# Antibody Fv variants against muconolactone delta-isomerase

The target is muconolactone delta-isomerase from Actinomycetes.

Target sequence: MEFLVRVDVSHVFELPAAERDDVIRREQERGRDLLARGVIKHFWTLVGKRANVGVWVAADAEELHDVLSDLPIWPWADIEVTPLITHFLVTEAK

Starting Fv, numbered sequentially along each chain: VH: QVQLQESGPGLVKPSQTLSLTCSFSGFSPSSAYRGFGWIRQPSGKGLEWLAYIFRNGKTNYNPSLKSRLTISKDTSKNQVSLKITSVTAADTAVYFCARMRHSGLKYWGQGTLVTVSS VL: DIQMTQSTSSLSASVGDRVTITCRASQRASDLVAWYQQKPGKAVKLLIYYAYNLQSGVPSRFSGSGSGTDYTLTISSLQQEDFATYFCQQDYDLIATFGQGTKLEIK

Here is the predicted structure of the unmutated complex.
């Protein structure tokens, strides 16, 4: 299944600078790994915000939740998830 | 429930190609991530990673062995395969297949011994 | 690629002991470090992934720590079933290497 996932990380910037920088470093390393493994299929920065949106791949909502709850930014992130299916017009054009 | 089973020739002569198959079962049809790895362990020694293959077909190989390795998958048969060309006695080991979930190798087979000997 | 070194090949301990196993990377491994338990006749078991995260179903006496080049697996109160060989692994940029292993034996 594919999921549209929006992550707001504004609250990470409320941490002391050393702790903030470490969390951001760990999150970026995690993001690179998840992209490399194909867990994140598309990934965009939301312009003007400390937030991103992406298409995440998981078997179901439980698997996606396990991945999200293991993120370094999890204690401070505000996360919105919208499950996706292929639009019938895309399938029809095939 | 989740099961991986390696299958191999047991004995292979030097200079031949070693072919291994991992059959897997017990995965939900809704499982989205099917990254797999091959790992080997010579007797009394440590683990050595050989290759990964990911859901999208991307492959990664141990750089020291890359020219001799080929990993592939057949999703219709629930199988992942590894070939190692030009084997020597140094390739004698127990060979494991393993499946990734989102990180790490969570599910491992029991392993299959391959001996390279004249 | 990044080499992982477990300098201790075997370690003796008693039930109830706190045990620490260390793994050193030849260069920064990021948090992409996993720990595994191997017992004869058993499938290899994932304990820790992303350096800190406890795999589901693994007892809470297991924990991981470290960053940069130095990573540790800790067993807070050793149990009889914990006598096994332990391996660290990194796979930065999806090129994996294992440490040599540390065999944990009964004292």
């Amino acid at each position: 299944m594919e999921f549209l996932v929006r992550v707001d990380v504004s609250h990470v910037f409320e941490l002391p600078a050393a702790e903030r920088d470490d969390v951001i470093r760990r999150e970026q390393e995690r993001g690179r790994d998840l992209l490399a493994r194909g867990v994140i299929k598309h990934f965009w920065t939301l312009v003007g915000k400390r937030a991103n949106v992406g298409v995440w791949v998981a078997a179901d909502a439980e698997e996606l939740h396990d991945v999200l709850s293991d993120l370094p930014i999890w204690p401070w992130a505000d996360i919105e998830v919208t499950p996706l299916i292929t639009h019938f017009l895309v399938t029809e054009a095939k | 429930q989740v099961q991986l089973q390696e299958s191999g020739p047991g004995l292979v002569k030097p200079s031949q190609t070693l072919s291994l198959t991992c059959s897997f079962s017990g995965f939900s049809p809704s499982s989205a991530y099917r990254g797999f790895g091959w790992i080997r362990q010579p007797s009394g020694k440590g683990l050595e990673w050989l290759a990964y293959i990911f859901r999208n077909g991307k492959t990664n190989y141990n750089p020291s062995l890359k020219s001799r390795l080929t990993i592939s998958k057949d999703t219709s048969k629930n199988q992942v395969s590894l070939k190692i060309t030009s084997v020597t006695a140094a390739d004698t080991a127990v060979y494991f297949c393993a499946r990734m979930r989102h990180s790490g190798l969570k599910y491992w087979g029991q392993g299959t011994l391959v001996t390279v000997s004249s | 690629d990044i080499q992982m070194t477990q300098s201790t090949s075997s370690l003796s301990a008693s039930v109830g002991d706190r045990v620490t196993i260390t793994c050193r990377a030849s260069q920064r491994a990021s948090d992409l470090v996993a720990w595994y338990q191997q017992k004869p006749g058993k499938a290899v078991k994932l304990l820790i992934y992303y350096a800190y995260n406890l795999q589901s179903g693994v007892p809470s006496r297991f924990s991981g720590s470290g960053s940069g080049t130095d990573y540790t697996l800790t067993i807070s109160s050793l149990q009889q079933e914990d006598f096994a060989t332990y391996f660290c692994q990194q796979d930065y940029d999806l090129i994996a290497t294992f440490g040599q292993g540390t065999k944990l034996e009964i004292k």

All structures here are modelled, and every effect on binding is a prediction rather than a measurement.

## 1. Light-chain Leu32 to histidine

The binder bearing histidine in place of light-chain Leu32 is predicted to underperform the parent sequence, here the starting Fv. The leucine, in CDR-L1, rests against target Asp33. The variant cannot be placed on the target with confidence, so its contacts offer no explanation, although the site may prefer a nonpolar side chain. Leucine stays.

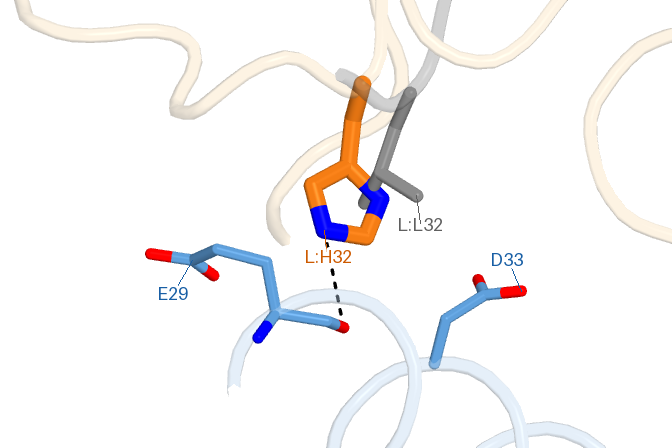
Histidine (orange) in place of light-chain Leu32 (gray), with target Glu29 and Asp33 (blue). Dashes in these pictures mark polar contacts in a single prediction; the discussion ignores those that don't recur across predictions.

## 2. Light-chain Tyr50 to glutamate

With glutamate in place of light-chain Tyr50, the modelled complex is likely looser than with the parent sequence. This CDR-L2 tyrosine lies against target Arg30 and hydrogen-bonds to target Asp33. No reliable arrangement emerges for the variant, so repulsion from the target's nearby aspartates is only a possible cause. The change is dropped.

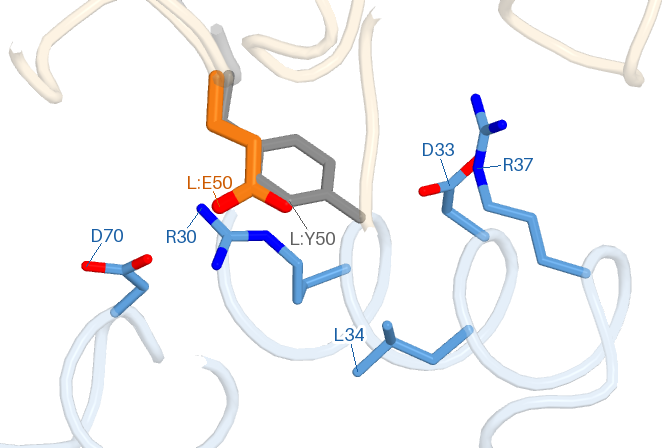
Glutamate in place of light-chain Tyr50, overlaid on the earlier design's pose, with target Arg30, Asp33, Arg37 and Asp70.

## 3. Heavy-chain Tyr33 to alanine and light-chain Asp91 to glutamate

Swapping in alanine in place of heavy-chain Tyr33 and glutamate in place of light-chain Asp91 is expected to give a stronger binder. In CDR-H1, alanine gives up the tyrosine's contact with target Val39. In CDR-L3, the longer glutamate keeps the salt bridge to target Arg37 without the aspartate's close approach to target Asp33, which may relieve repulsion.

Light-chain Tyr50 trades its hydrogen bond to target Asp33 for packing against target Asp70. Heavy-chain Ala32 leaves target Val57, and heavy-chain Arg101 loses its salt bridge to target Asp66. Neither change can be credited alone, and both enter the parent sequence.

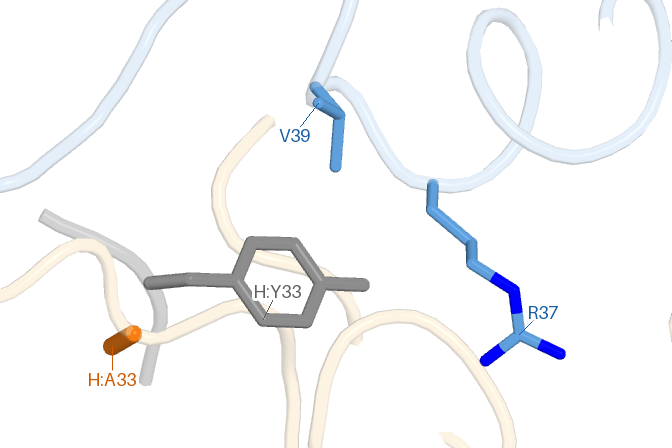
Alanine in place of heavy-chain Tyr33, with target Arg37 and Val39.

## 4. Heavy-chain Arg101 to tyrosine

The binder bearing tyrosine in place of heavy-chain Arg101 is predicted to fall far short of the parent sequence. The arginine, in CDR-H3, now forms a salt bridge with target Asp70, which neutral tyrosine cannot reproduce. That loss may matter, but the variant's placement is too uncertain to tell. Arginine is retained.

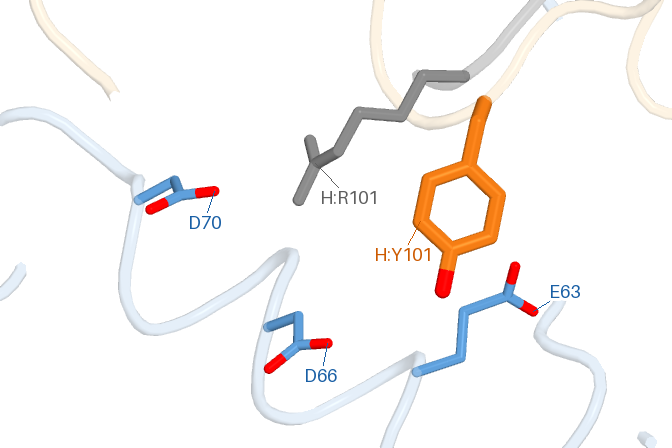
Tyrosine in place of heavy-chain Arg101, with target Glu63, Asp66 and Asp70.

## 5. Heavy-chain Arg34 to tyrosine

With tyrosine in place of heavy-chain Arg34, the computed complex is likely tighter than with the parent sequence. The CDR-H1 arginine packs and pairs its charge with target Glu63, which the tyrosine only grazes. Elsewhere, heavy-chain His102 gains a hydrogen bond to target Asp70, while light-chain Asp31 loses a salt bridge to target Arg30. The local contacts do not explain the gain, which may reflect a wider adjustment of the interface. The change is carried forward.

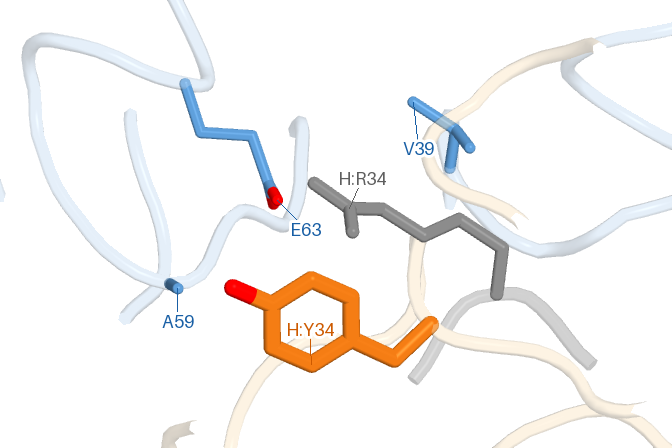
Tyrosine in place of heavy-chain Arg34, with target Val39, Ala59 and Glu63.

## 6. Heavy-chain Arg101 to tyrosine, alongside heavy-chain Tyr34

Putting tyrosine in place of heavy-chain Arg101 in the updated parent sequence is expected to weaken binding. Here the arginine only brushes target Asp66 and Asp70, whereas tyrosine lies against target Glu63 and hydrogen-bonds to target Asp66. A positive charge near this acidic patch may be worth more than closer contact by a neutral ring, since electrostatic attraction acts at a distance. Arginine remains.

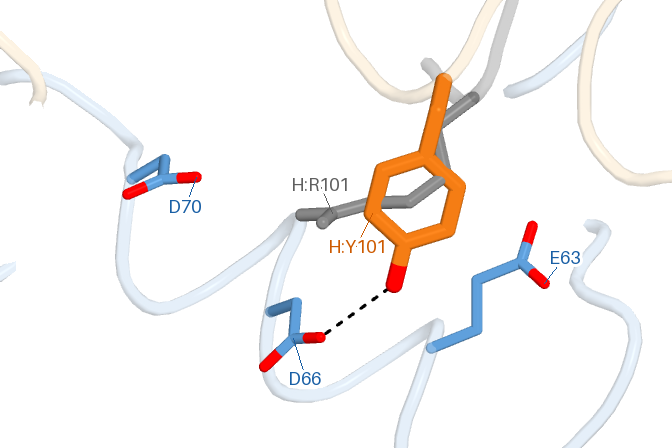
Tyrosine in place of heavy-chain Arg101, shown with target Glu63, Asp66 and Asp70.

## 7. Light-chain Leu32 to phenylalanine

The binder bearing phenylalanine in place of light-chain Leu32 is predicted to outperform the parent sequence. Leucine reaches only target Asp33, while phenylalanine spans Glu29, Arg30 and Asp33 on the target helix. The broad nonpolar ring plausibly covers the carbon-rich stems of these charged side chains. Light-chain Asp31 regains its salt bridge to target Arg30, although light-chain Ser30 stops packing against target Glu29. Phenylalanine joins the parent sequence.

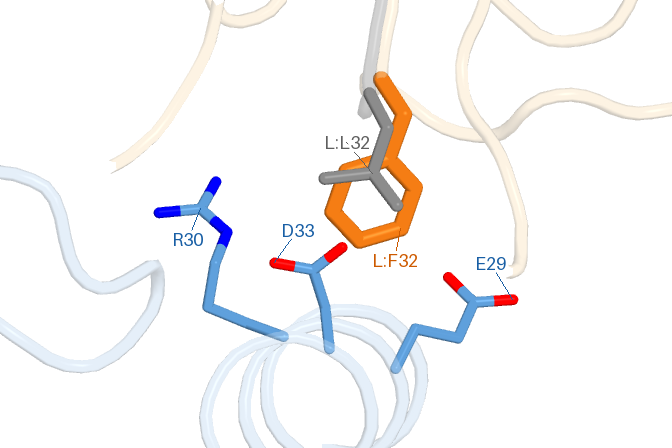
Phenylalanine in place of light-chain Leu32, with target Glu29, Arg30 and Asp33.

## 8. Light-chain Leu94 to glycine

With glycine in place of light-chain Leu94, the modelled complex is likely much looser than with the parent sequence. The CDR-L3 leucine sits against target Ala36 and Arg37, whereas glycine makes no lasting contact. Heavy-chain His102 also loses its backbone hydrogen bond to target Arg37, and light-chain Arg28 and Ser30 lose their polar links to target Glu29. Removing the side chain probably costs packing and makes the loop more flexible. Leucine is kept.

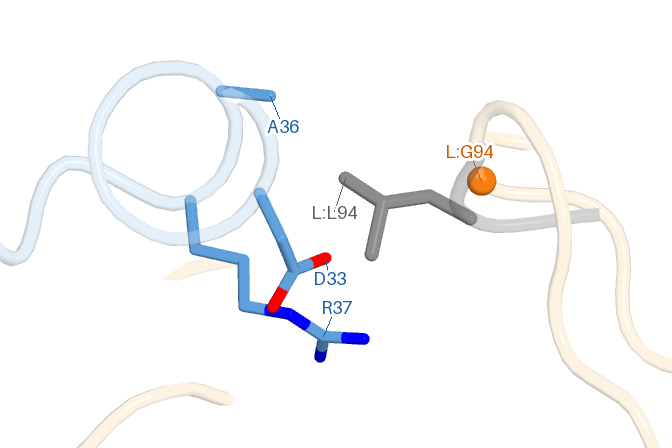
Glycine in place of light-chain Leu94, with target Asp33, Ala36 and Arg37.

## 9. Heavy-chain Pro29 to isoleucine and Arg101 to tyrosine

Introducing isoleucine in place of heavy-chain Pro29 and tyrosine in place of heavy-chain Arg101 is expected to leave a weaker binder. Neither proline nor isoleucine, in CDR-H1, engages the target consistently. Tyrosine again meets target Glu63 and Asp66 at the cost of the salt bridge to target Asp70, and heavy-chain His102 loses its backbone hydrogen bond to target Arg37. Variants 4 and 6 point to the tyrosine, though an effect of isoleucine cannot be excluded. Both changes are dropped.

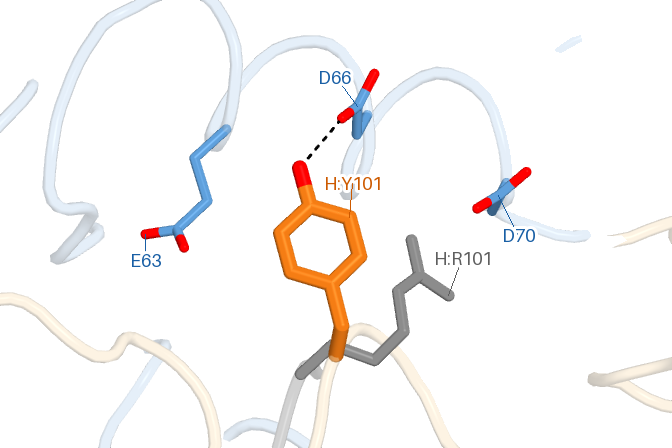
Tyrosine in place of heavy-chain Arg101, drawn with target Glu63, Asp66 and Asp70.

## 10. Light-chain Tyr50 to arginine

The binder bearing arginine in place of light-chain Tyr50 is predicted to underperform the parent sequence. Both side chains contact target Arg30 and Asp70. Arginine adds a salt bridge to the latter but brings like charge close to the former. Meanwhile, heavy-chain Arg101 and His102 lose their polar links to target Asp70, and the histidine leaves target Asp66. The new charge pair seems to displace existing interactions while adding repulsion. Tyrosine stays.

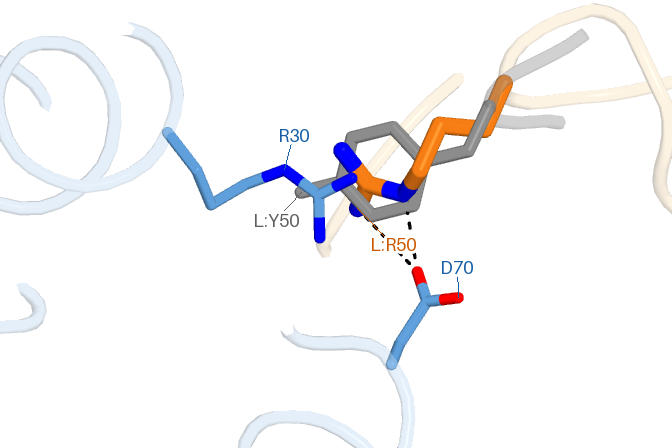
Arginine in place of light-chain Tyr50, with target Arg30 and Asp70.

## 11. Light-chain Arg28 to tyrosine and Asn53 to serine

With tyrosine in place of light-chain Arg28 and serine in place of light-chain Asn53, the computed complex is likely looser than with the parent sequence. The CDR-L1 arginine forms a salt bridge with target Glu29 and lies against target Arg25 despite their like charges. Tyrosine hydrogen-bonds to both and rests on the glutamate, but offers it no countercharge. In CDR-L2, the shorter serine scarcely reaches target Asp70, to which asparagine hydrogen-bonds. Either loss could be responsible, and neither change is kept.

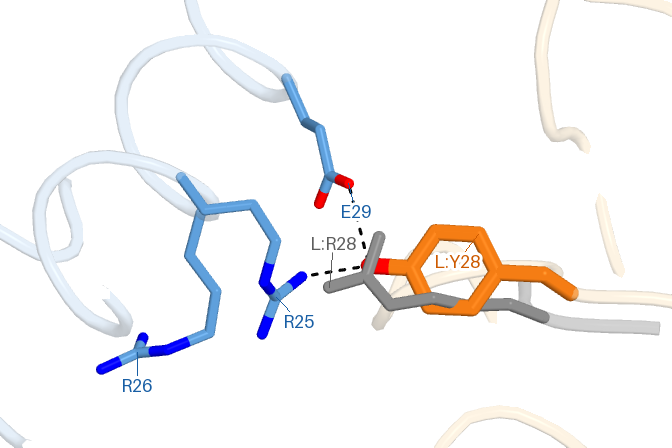
Tyrosine in place of light-chain Arg28, with target Arg25, Arg26 and Glu29.

## 12. Light-chain Tyr92 to asparagine

Swapping in asparagine in place of light-chain Tyr92 is expected to give a far weaker binder. This CDR-L3 tyrosine both lies against and hydrogen-bonds to target Glu29. Asparagine is polar too, but is apparently too short to hold a contact. Light-chain Arg28 also stops packing against target Arg25. Tyrosine is retained.

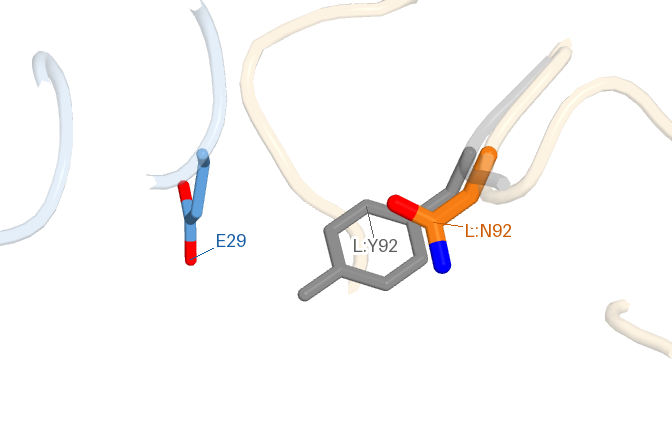
Asparagine in place of light-chain Tyr92, with target Glu29.

## 13. Heavy-chain Ser31 to threonine

The binder bearing threonine in place of heavy-chain Ser31 is predicted to perform like the parent sequence. Either residue, in CDR-H1, makes only glancing contact with target Ala59, so the added methyl group seems to have little to gain or disturb. Serine remains.

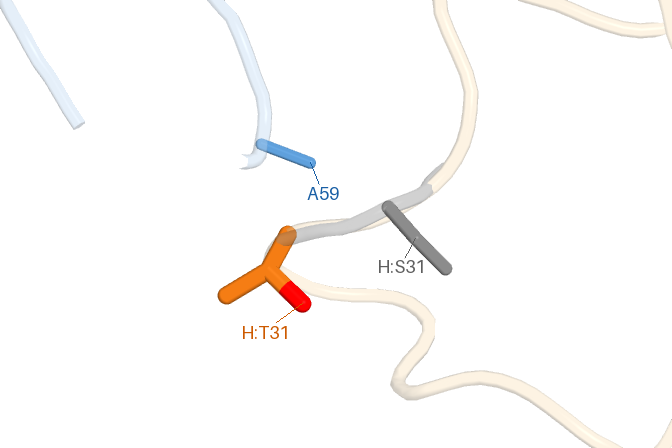
Threonine in place of heavy-chain Ser31, with target Ala59.

## 14. Light-chain Arg28 to histidine

With histidine in place of light-chain Arg28, the modelled complex is likely looser than with the parent sequence. Shorter and mostly uncharged, histidine keeps neither the salt bridge to target Glu29 nor the contact with target Arg25. The bridge from light-chain Asp31 to target Arg30 also disappears. As variant 11 suggests, arginine's reach and charge appear to outweigh repulsion from target Arg25. The change is dropped.

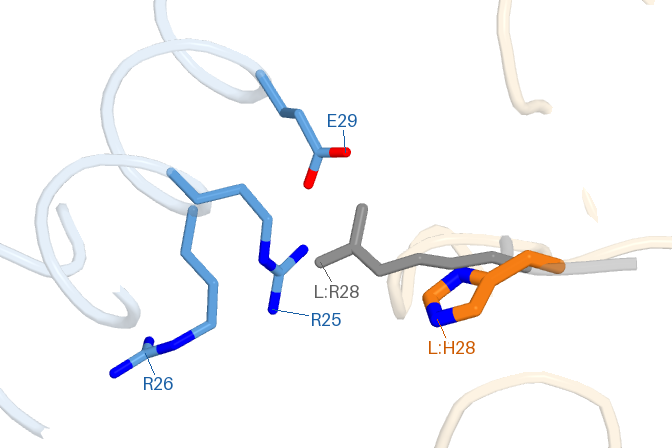
Histidine in place of light-chain Arg28, with target Arg25, Arg26 and Glu29.

## 15. Light-chain Phe32 to glutamine

Putting glutamine in place of light-chain Phe32 is expected to weaken binding greatly. Glutamine still touches target Asp33 but loses target Glu29 and Arg30, and light-chain Arg28 no longer rests against target Arg25. Together with variants 1 and 7, this suggests that the site rewards a large nonpolar surface, which neither a flexible amide nor a small polar ring supplies. Phenylalanine stays.

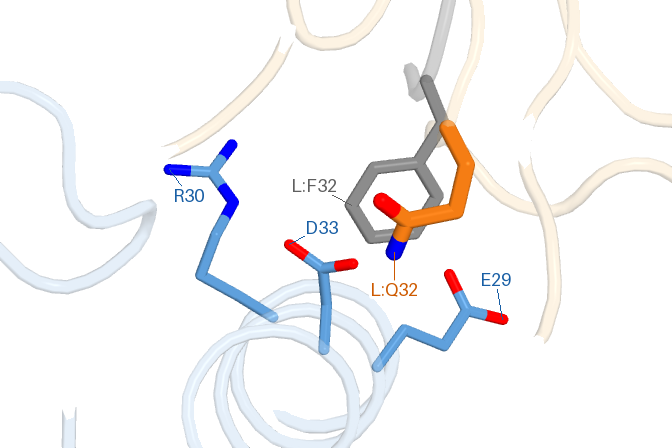
Glutamine in place of light-chain Phe32, with target Glu29, Arg30 and Asp33.

## 16. Light-chain Tyr50 to glutamine

The binder bearing glutamine in place of light-chain Tyr50 is predicted to roughly match the parent sequence. Glutamine preserves the contact with target Arg30 and replaces packing against target Asp70 with a hydrogen bond to its backbone. Light-chain Asn53 loses its hydrogen bond to that aspartate, while heavy-chain Arg101 gains a backbone hydrogen bond to target Arg37. Given variants 2 and 10, neutrality seems more important here than aromaticity. The parent sequence keeps tyrosine.

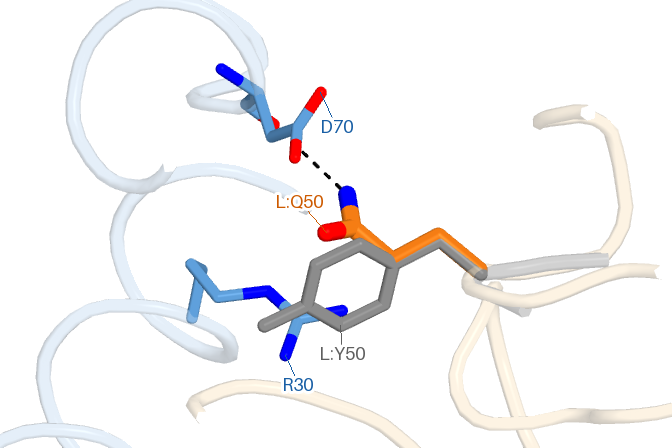
Glutamine in place of light-chain Tyr50, with target Arg30 and Asp70.

## 17. Heavy-chain Phe54 to valine

With valine in place of heavy-chain Phe54, the computed complex is likely looser than with the parent sequence. Both residues contact target Arg37 from CDR-H2, but the surroundings shift. Heavy-chain Met100 and Arg101 gain contacts with target Arg37, and heavy-chain Tyr34 with target Val57. Lost are the salt bridge from heavy-chain Arg101 to target Asp70 and the packing of heavy-chain His102 and light-chain Arg28 against target Asp66 and Arg25, respectively. The smaller side chain may let the Fv settle less favorably. Phenylalanine is kept.

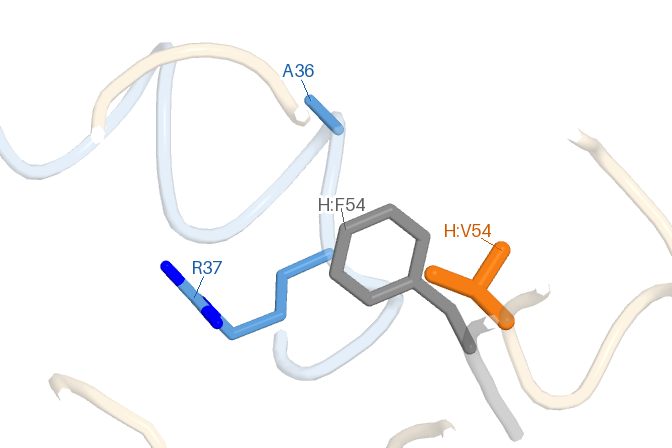
Valine in place of heavy-chain Phe54, with target Ala36 and Arg37.

## 18. Light-chain Glu91 to arginine

Swapping in arginine in place of light-chain Glu91 is expected to leave a much weaker binder. The reversed charge gains a salt bridge to target Asp33 but faces like charge at target Arg37, the glutamate's partner. Heavy-chain Met100 gains contact with that target arginine, while heavy-chain Arg101 and His102 lose their polar links to target Asp70, and light-chain Arg28 its packing against target Arg25. Pairing with target Arg37 appears the more valuable role. Glutamate remains.

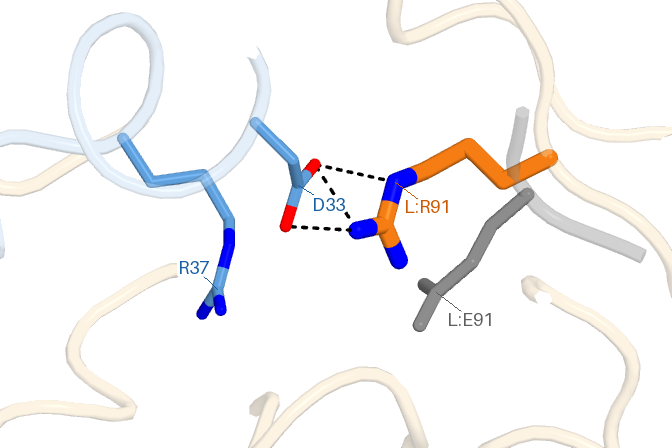
Arginine in place of light-chain Glu91, with target Asp33 and Arg37.

## Final design and the target's preferences

The best design is variant 7, which combines heavy-chain Ala33 and Tyr34 with light-chain Phe32 and Glu91. It is predicted to bind far better than the starting Fv, and its interface is modelled with confidence. In this final model, heavy-chain Tyr34 lies against target Val39 and Glu63 and hydrogen-bonds to the glutamate.

Final sequence: VH: QVQLQESGPGLVKPSQTLSLTCSFSGFSPSSAAYGFGWIRQPSGKGLEWLAYIFRNGKTNYNPSLKSRLTISKDTSKNQVSLKITSVTAADTAVYFCARMRHSGLKYWGQGTLVTVSS VL: DIQMTQSTSSLSASVGDRVTITCRASQRASDFVAWYQQKPGKAVKLLIYYAYNLQSGVPSRFSGSGSGTDYTLTISSLQQEDFATYFCQQEYDLIATFGQGTKLEIK

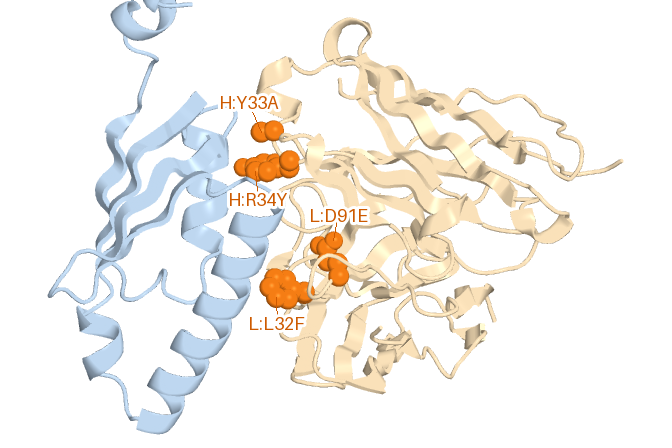
The final complex, with the target pale blue, the binder pale orange and side chains that differ from the start as orange spheres.

Along the target helix from Arg25 to Arg37, the predictions favor broad packing combined with matched charges. In the light chain, this means a large nonpolar ring at 32, arginine at 28 and tyrosine at 92 facing target Glu29, and glutamate at 91 facing target Arg37. Hydrophobic bulk from light-chain Leu94 and heavy-chain Phe54 is favored around that same target arginine.

At the target's acidic patch of Glu63, Asp66 and Asp70, the predictions favor arginine at heavy-chain 101 but tyrosine at heavy-chain 34, with heavy-chain His102 and light-chain Tyr49 and Asn53 hydrogen-bonding to target Asp70. Light-chain 50, between opposite target charges, suits a neutral residue such as tyrosine or glutamine.

The predictions disfavor either charge at light-chain 50, positive charge at light-chain 91, polar replacements at light-chain 32, smaller side chains at light-chain 92 and 94 or heavy-chain 54, and loss of arginine at light-chain 28 or heavy-chain 101. A new salt bridge does not by itself improve a design when it also brings like charges together.